Mutating an antibody Fv against an ABM domain-containing protein

The target is an ABM domain-containing protein from Leotiomycetes: MTTVNLMATLRPRPSAASRLKEVLLTLSSDVKKHEPGCLSYQVWEYETEEKGTAFVLVENWASQEAFDNHHRQPYLQRADKIIADEGLLSEKEEDRFVSPVGGFIQR

The starting Fv, numbered sequentially along each chain: VH: EVQLVESGGGLIQPGGSLRLSCVVSGFTVRDFTMSWIRQAPGKGLEWVSVITLSYKTYYADSVKGRFTISRDSSQNTLYLQMNSLRAEDTAVYYCARDDNGFDAWGQGTLVTVSS VL: DIQMTQSPSPLSASVGDRVTITCQASQDIDKKLNWYQQKPGKAPKLLIHDATSLQAGVPSRFSGSGSGTDFTFTISSLQPEDIATYYCQQSFMWEDTFGGGTKVEIK

All structures and effects on binding here are computed, and none has been tested by experiment.

Candidate 1. What does VH L53Y + S54Y + Y58L, all in CDR-H2, do to the starting design?

Result: Predicted affinity falls sharply. VH Y53 still lies against target F97 and hydrogen-bonds to the D95 backbone. VH Y54 keeps serine's hydrogen bonds and adds packing on target F67, H71 and D95, while VH L58 loses touch with target A84. The new rings may crowd the loop, but no one mutation can be blamed.

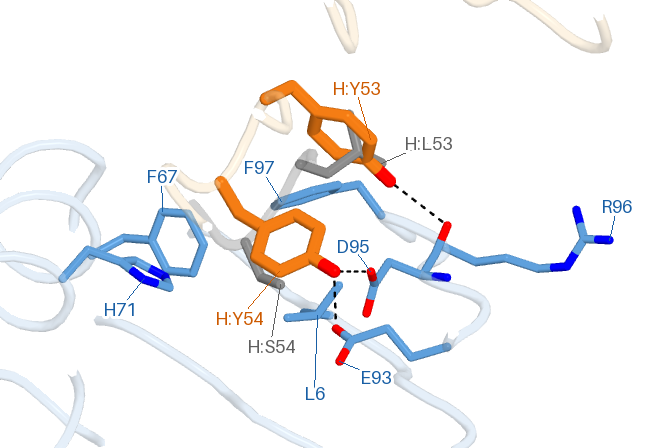
VH S54Y and L53Y near target F67, H71, D95 and F97, with old side chains gray, new ones orange and target residues blue. Here and below, any dashes link polar atoms that lie close in one sampled model; the discussion ignores those that don't recur across predictions.

Candidate 2. How does VL F92L, in CDR-L3, compare with the starting design?

Result: Predicted affinity rises, and this becomes the running best. Like phenylalanine, leucine rests on target E91 and makes a backbone-to-backbone hydrogen bond with target K92. The unchanged contacts do not explain the gain, though a smaller side chain may fit this loop more easily.

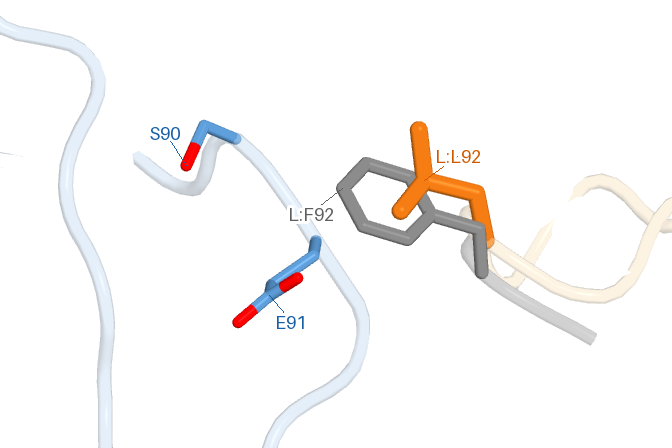
VL F92L beside target S90 and E91.

Candidate 3. What happens with VH K56Q in CDR-H2?

Result: Predicted affinity falls, so lysine stays. In the running best, it packs against target D80 and E93 and forms salt bridges with them. Glutamine offers only neutral hydrogen bonds, which suggests that these acids prefer a positive partner.

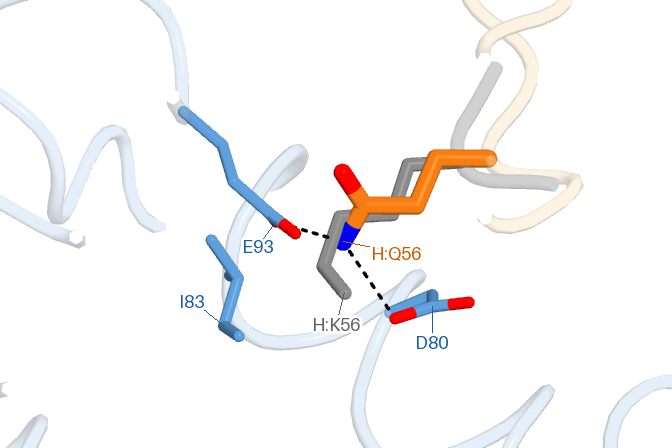
VH K56Q with target D80, I83 and E93.

Candidate 4. How does VH L53E in CDR-H2 fare with VL S91W + L92E in CDR-L3?

Result: There is a steep fall in predicted affinity, and the set is discarded. No reliable bound arrangement emerges, so the new contacts are unknown. Previously, VH L53 lay against target D95 and F97, and VL L92 against target E91. Glutamates there might be repelled, and tryptophan might disturb the backbone hydrogen bond from VL S91 to target K92.

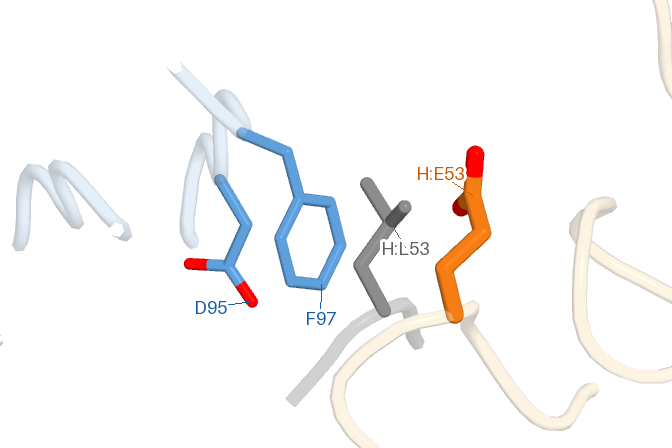
VH L53E with target D95 and F97.

Candidate 5. What follows from VH L53F + Y58L in CDR-H2, with VL D96E in CDR-L3?

Result: Predicted affinity falls, leaving the running best in place. VH F53 covers target D95 and F97 as leucine did, and VL E96 retains the salt bridge to target K92. VH position 58 gives up a faint contact with target A84, and VH K56 stops packing on target E93. The larger side chains add no partners, but the cause of the loss is unresolved.

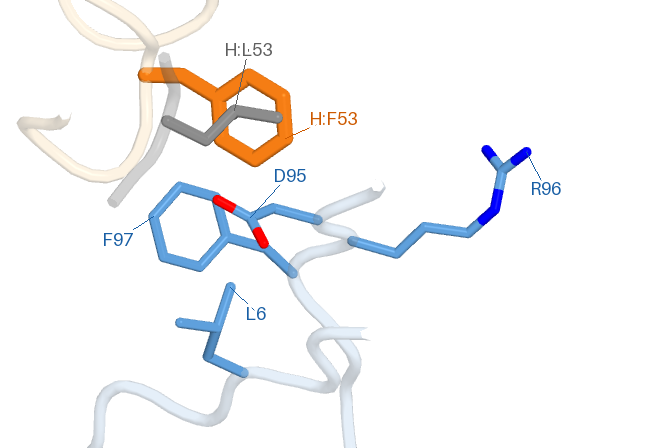
VH L53F near target L6, D95, R96 and F97.

Candidate 6. What does VH K56F do?

Result: Predicted affinity falls a long way, and lysine is retained. The ring packs on target L76, D80 and I83, but the salt bridges to D80 and E93 disappear, as does the backbone hydrogen bond from VH S54 to target H71. Hydrophobic contact and new hydrogen bonds nearby apparently cannot make up for them.

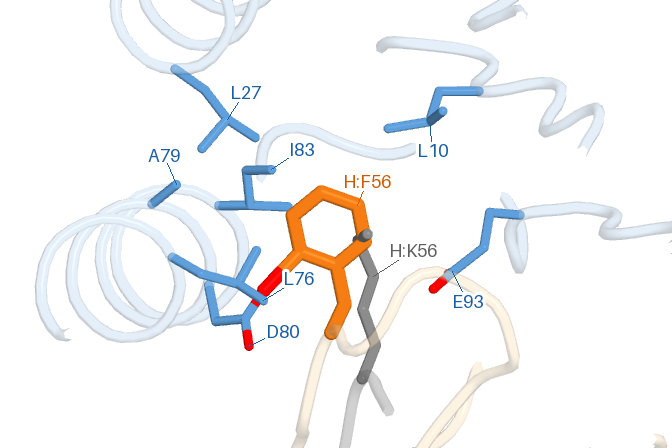
VH K56F among target L76, D80, I83 and E93.

Candidate 7. What is the effect of VH T52R in CDR-H2?

Result: Predicted affinity falls, so arginine is not adopted. Threonine only grazes target D95, whereas arginine forms salt bridges with E93 and D95. Meanwhile VH K56 loses its packing on E93. The two long, positive side chains may be competing for the same space.

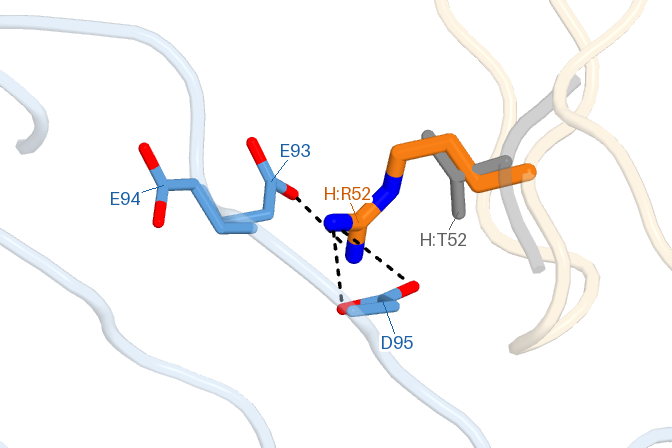
VH T52R beside target E93, E94 and D95.

Candidate 8. How does VH T52N + S54R + Y58F, all in CDR-H2, fare?

Result: Predicted affinity rises, and all three mutations join the running best. VH S54 hydrogen-bonded to target H71, E93 and D95. Arginine forms salt bridges with E59, E93 and D95, and both packs on and hydrogen-bonds to H71. VH N52 and F58 make no lasting contact, and VH Y55 and K56 lose some packing. Arginine's match to the acidic cluster is a plausible explanation, although it is not tested alone.

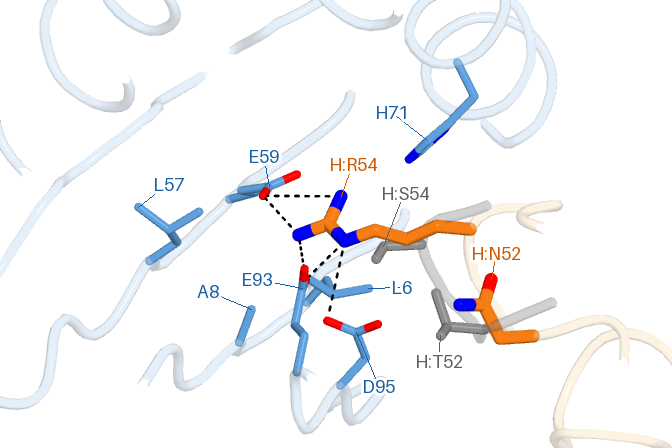
VH S54R and T52N near target E59, H71, E93 and D95.

Candidate 9. What comes of VH D31L + K56W with VL D30E, in CDR-H1, H2 and L1 respectively?

Result: Predicted affinity falls heavily, and none is kept. VH L31 gains packing on target F97. VH W56 reaches target L10 and I83 but forfeits the salt bridges to D80 and E93. VL E30 still pairs with target K51, yet sits close to the like-charged E91. The earlier replacements of VH K56 make tryptophan a likely contributor.

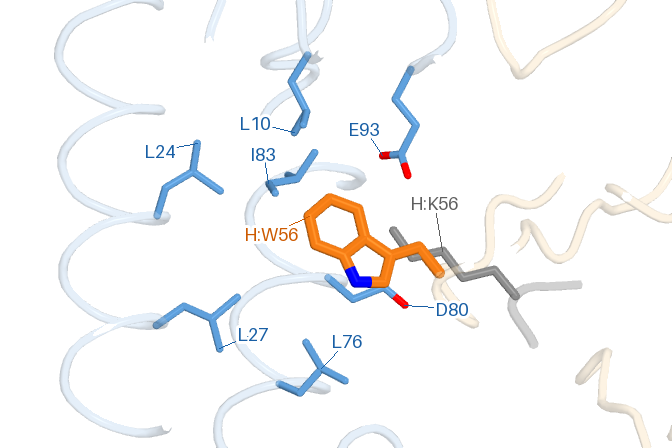
VH K56W among target L10, D80, I83 and E93.

Candidate 10. What about VL D30Q in CDR-L1?

Result: Predicted affinity is essentially unchanged, and aspartate stays. Its salt bridge to target K51 gives way to hydrogen bonds with K51 and E91, while VH K56 loses its bridge to target E93. Lying between opposite charges, this position seems to accept a neutral amide about as well as an acid.

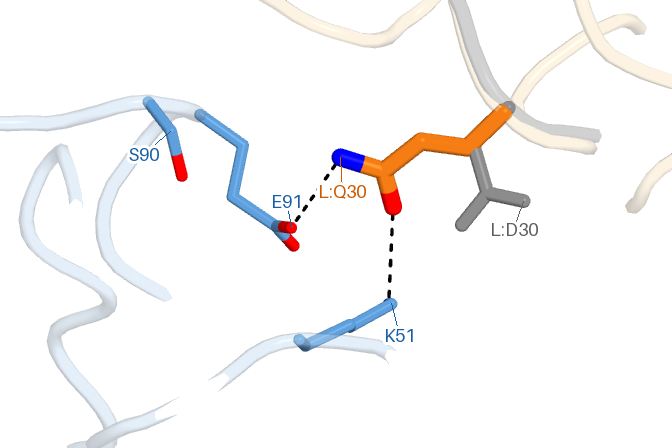
VL D30Q with target K51, S90 and E91.

Candidate 11. How does VH R54A + Y55I in CDR-H2 perform with VL M93W in CDR-L3?

Result: Predicted affinity falls, and the running best stands. VH A54 has just a backbone hydrogen bond to target H71, with no salt bridges. VH I55 packs on target F67 and H71 but lacks tyrosine's hydrogen bond to D68. VL W93 extends methionine's contact with target E91 to L89 and S90, which probably cannot offset the polar losses.

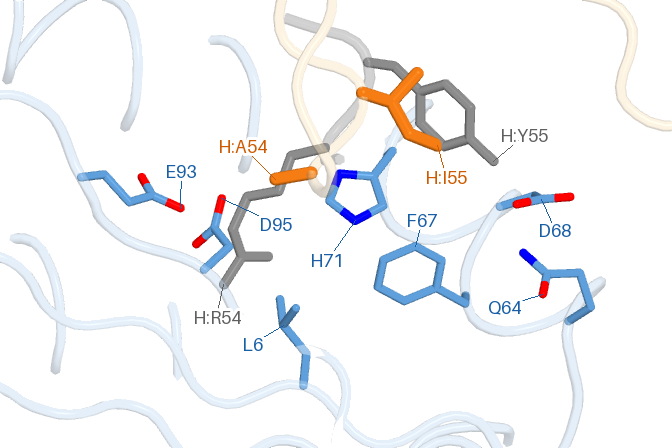
VH R54A and Y55I near target F67, D68, H71, E93 and D95.

Candidate 12. What happens with VH L53M + R54Y in CDR-H2, plus VL W94D in CDR-L3?

Result: The fall in predicted affinity is large, and the set is dropped. VH M53 keeps target F97 but loses D95. VH Y54 spreads across target L6, F67, H71, D95 and F97, at the cost of arginine's salt bridges. VL D94 touches target K92, as tryptophan did, without forming a salt bridge. Broad packing seems a poor substitute for charge pairing, though the mutations' effects cannot be separated.

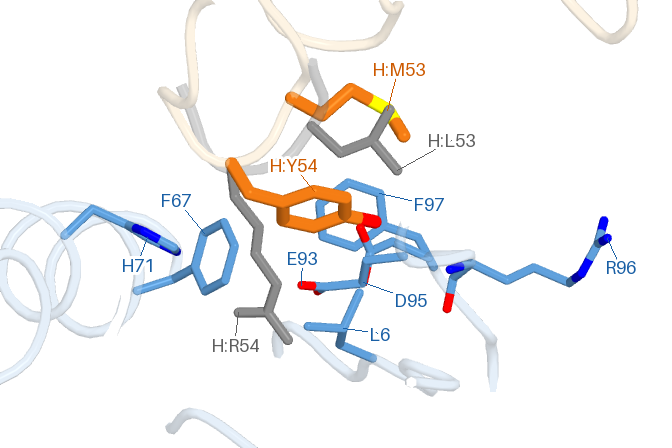
VH R54Y and L53M near target L6, F67, H71, D95 and F97.

Candidate 13. What does VH D31G in CDR-H1 do?

Result: Predicted affinity rises, and glycine enters the running best. Both residues merely brush target F97, so the effect looks indirect. VH Y55 gains a hydrogen bond to target Q64 and packing on F67, and VL K32 gains a salt bridge to target E91, while VH K56 loses its bridge to E93. Shedding a negative charge or loosening the loop may help the Fv settle against this acidic surface.

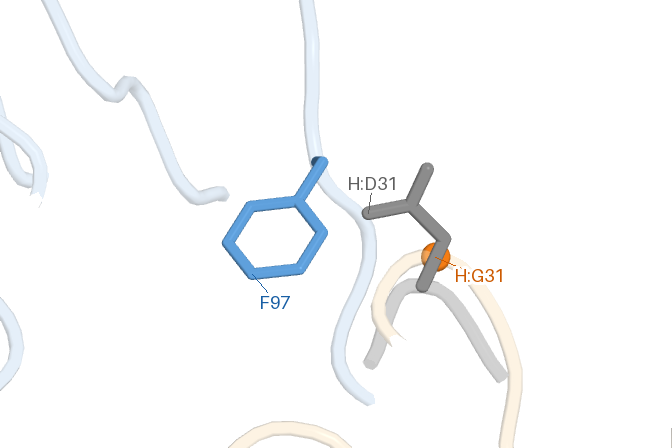
VH D31G beside target F97.

Candidate 14. How does VH K56Y fare?

Result: Predicted affinity falls, and lysine remains. Either side chain packs on target D80, but the neighboring VH R54 shifts. It picks up a salt bridge to D80 while losing its bridge to E59, its hydrogen bond to H71 and its packing on D95. Lysine may therefore matter for its charge and slim shape even without a salt bridge of its own.

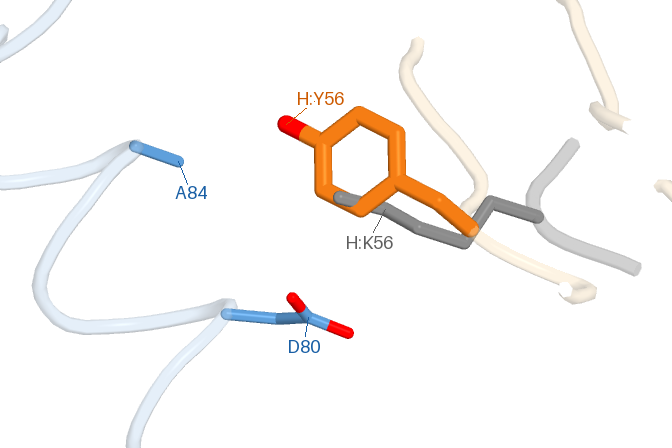
VH K56Y with target D80 and A84.

Candidate 15. What results from VH R30L with VL K32I + D96S, in CDR-H1, L1 and L3 respectively?

Result: Predicted affinity holds about level, and the running best is retained. VH L30 gives up arginine's hydrogen bond and packing with target Q64. VL I32 packs on target E91 in place of a salt bridge, and VL S96 loses the bridge to target K92, which gains a hydrogen bond from VL S91. The lost contacts may be dispensable, or the changes may offset one another.

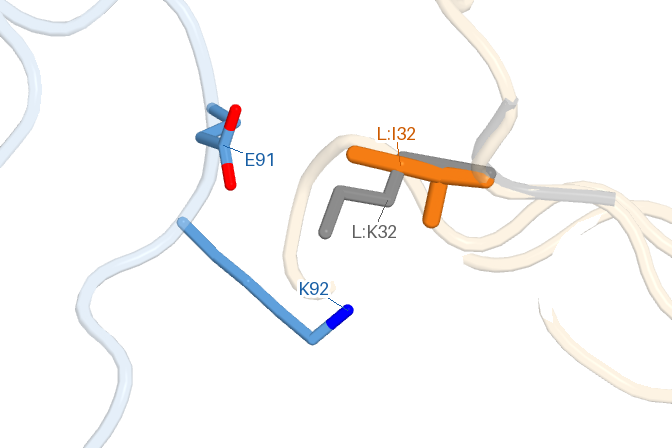
VL K32I beside target E91 and K92.

Candidate 16. What does VH L53E do on its own?

Result: Predicted affinity falls steeply, so leucine stays. It lies across target D95, R96 and F97, whereas glutamate touches only F97. VH R30 and Y55 also lose their hydrogen bonds to target Q64, despite new salt bridges elsewhere. An acid is probably ill suited to a site between an aspartate and an aromatic ring.

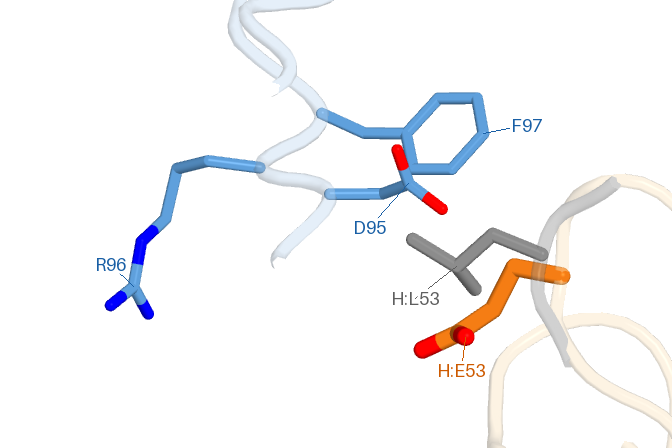
VH L53E against target D95, R96 and F97.

The best design overall is candidate 13, which carries VH D31G + T52N + S54R + Y58F and VL F92L. Its predicted affinity is far above that of the start, and its interface is modeled with confidence.

Its sequence is: VH: EVQLVESGGGLIQPGGSLRLSCVVSGFTVRGFTMSWIRQAPGKGLEWVSVINLRYKTFYADSVKGRFTISRDSSQNTLYLQMNSLRAEDTAVYYCARDDNGFDAWGQGTLVTVSS VL: DIQMTQSPSPLSASVGDRVTITCQASQDIDKKLNWYQQKPGKAPKLLIHDATSLQAGVPSRFSGSGSGTDFTFTISSLQPEDIATYYCQQSLMWEDTFGGGTKVEIK

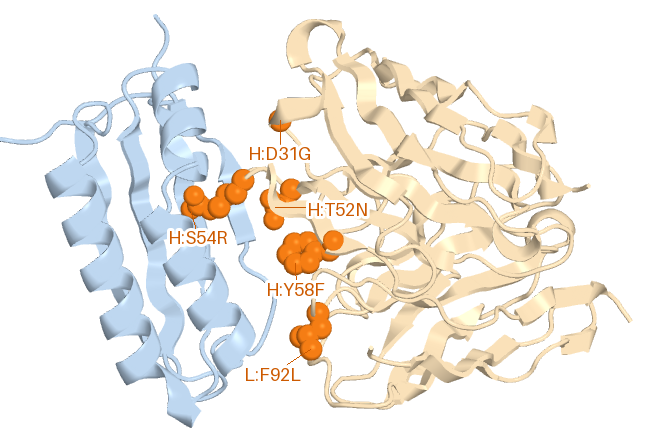
The whole final complex, with the target pale blue, the binder pale orange and side chains that differ from the start as orange spheres.

The predictions favor a CDR-H2 that meets the target's acids with well-placed positive charge: arginine at VH 54 for E59, E93 and D95, and lysine at VH 56 beside D80. They favor leucine at VH 53 against target D95 to F97, with tyrosine at VH 55 packing on F67 and H71 and hydrogen-bonding to Q64 and D68. Glycine is preferred to aspartate at VH 31. In CDR-L3, VL 91 to 94 hold the target's S90 to K92 loop through packing and backbone hydrogen bonds, with leucine preferred to phenylalanine at VL 92. The charged residues at VH 30 and VL 30, 32 and 96 appear more replaceable.

The predictions argue against an acid at VH 53, arginine at VH 52, and glutamine or an aromatic ring at VH 56. Tyrosine at VH 54 is also suspect, though it appears only in combinations. Extra contacts help little here when they displace the charge pairing around CDR-H2.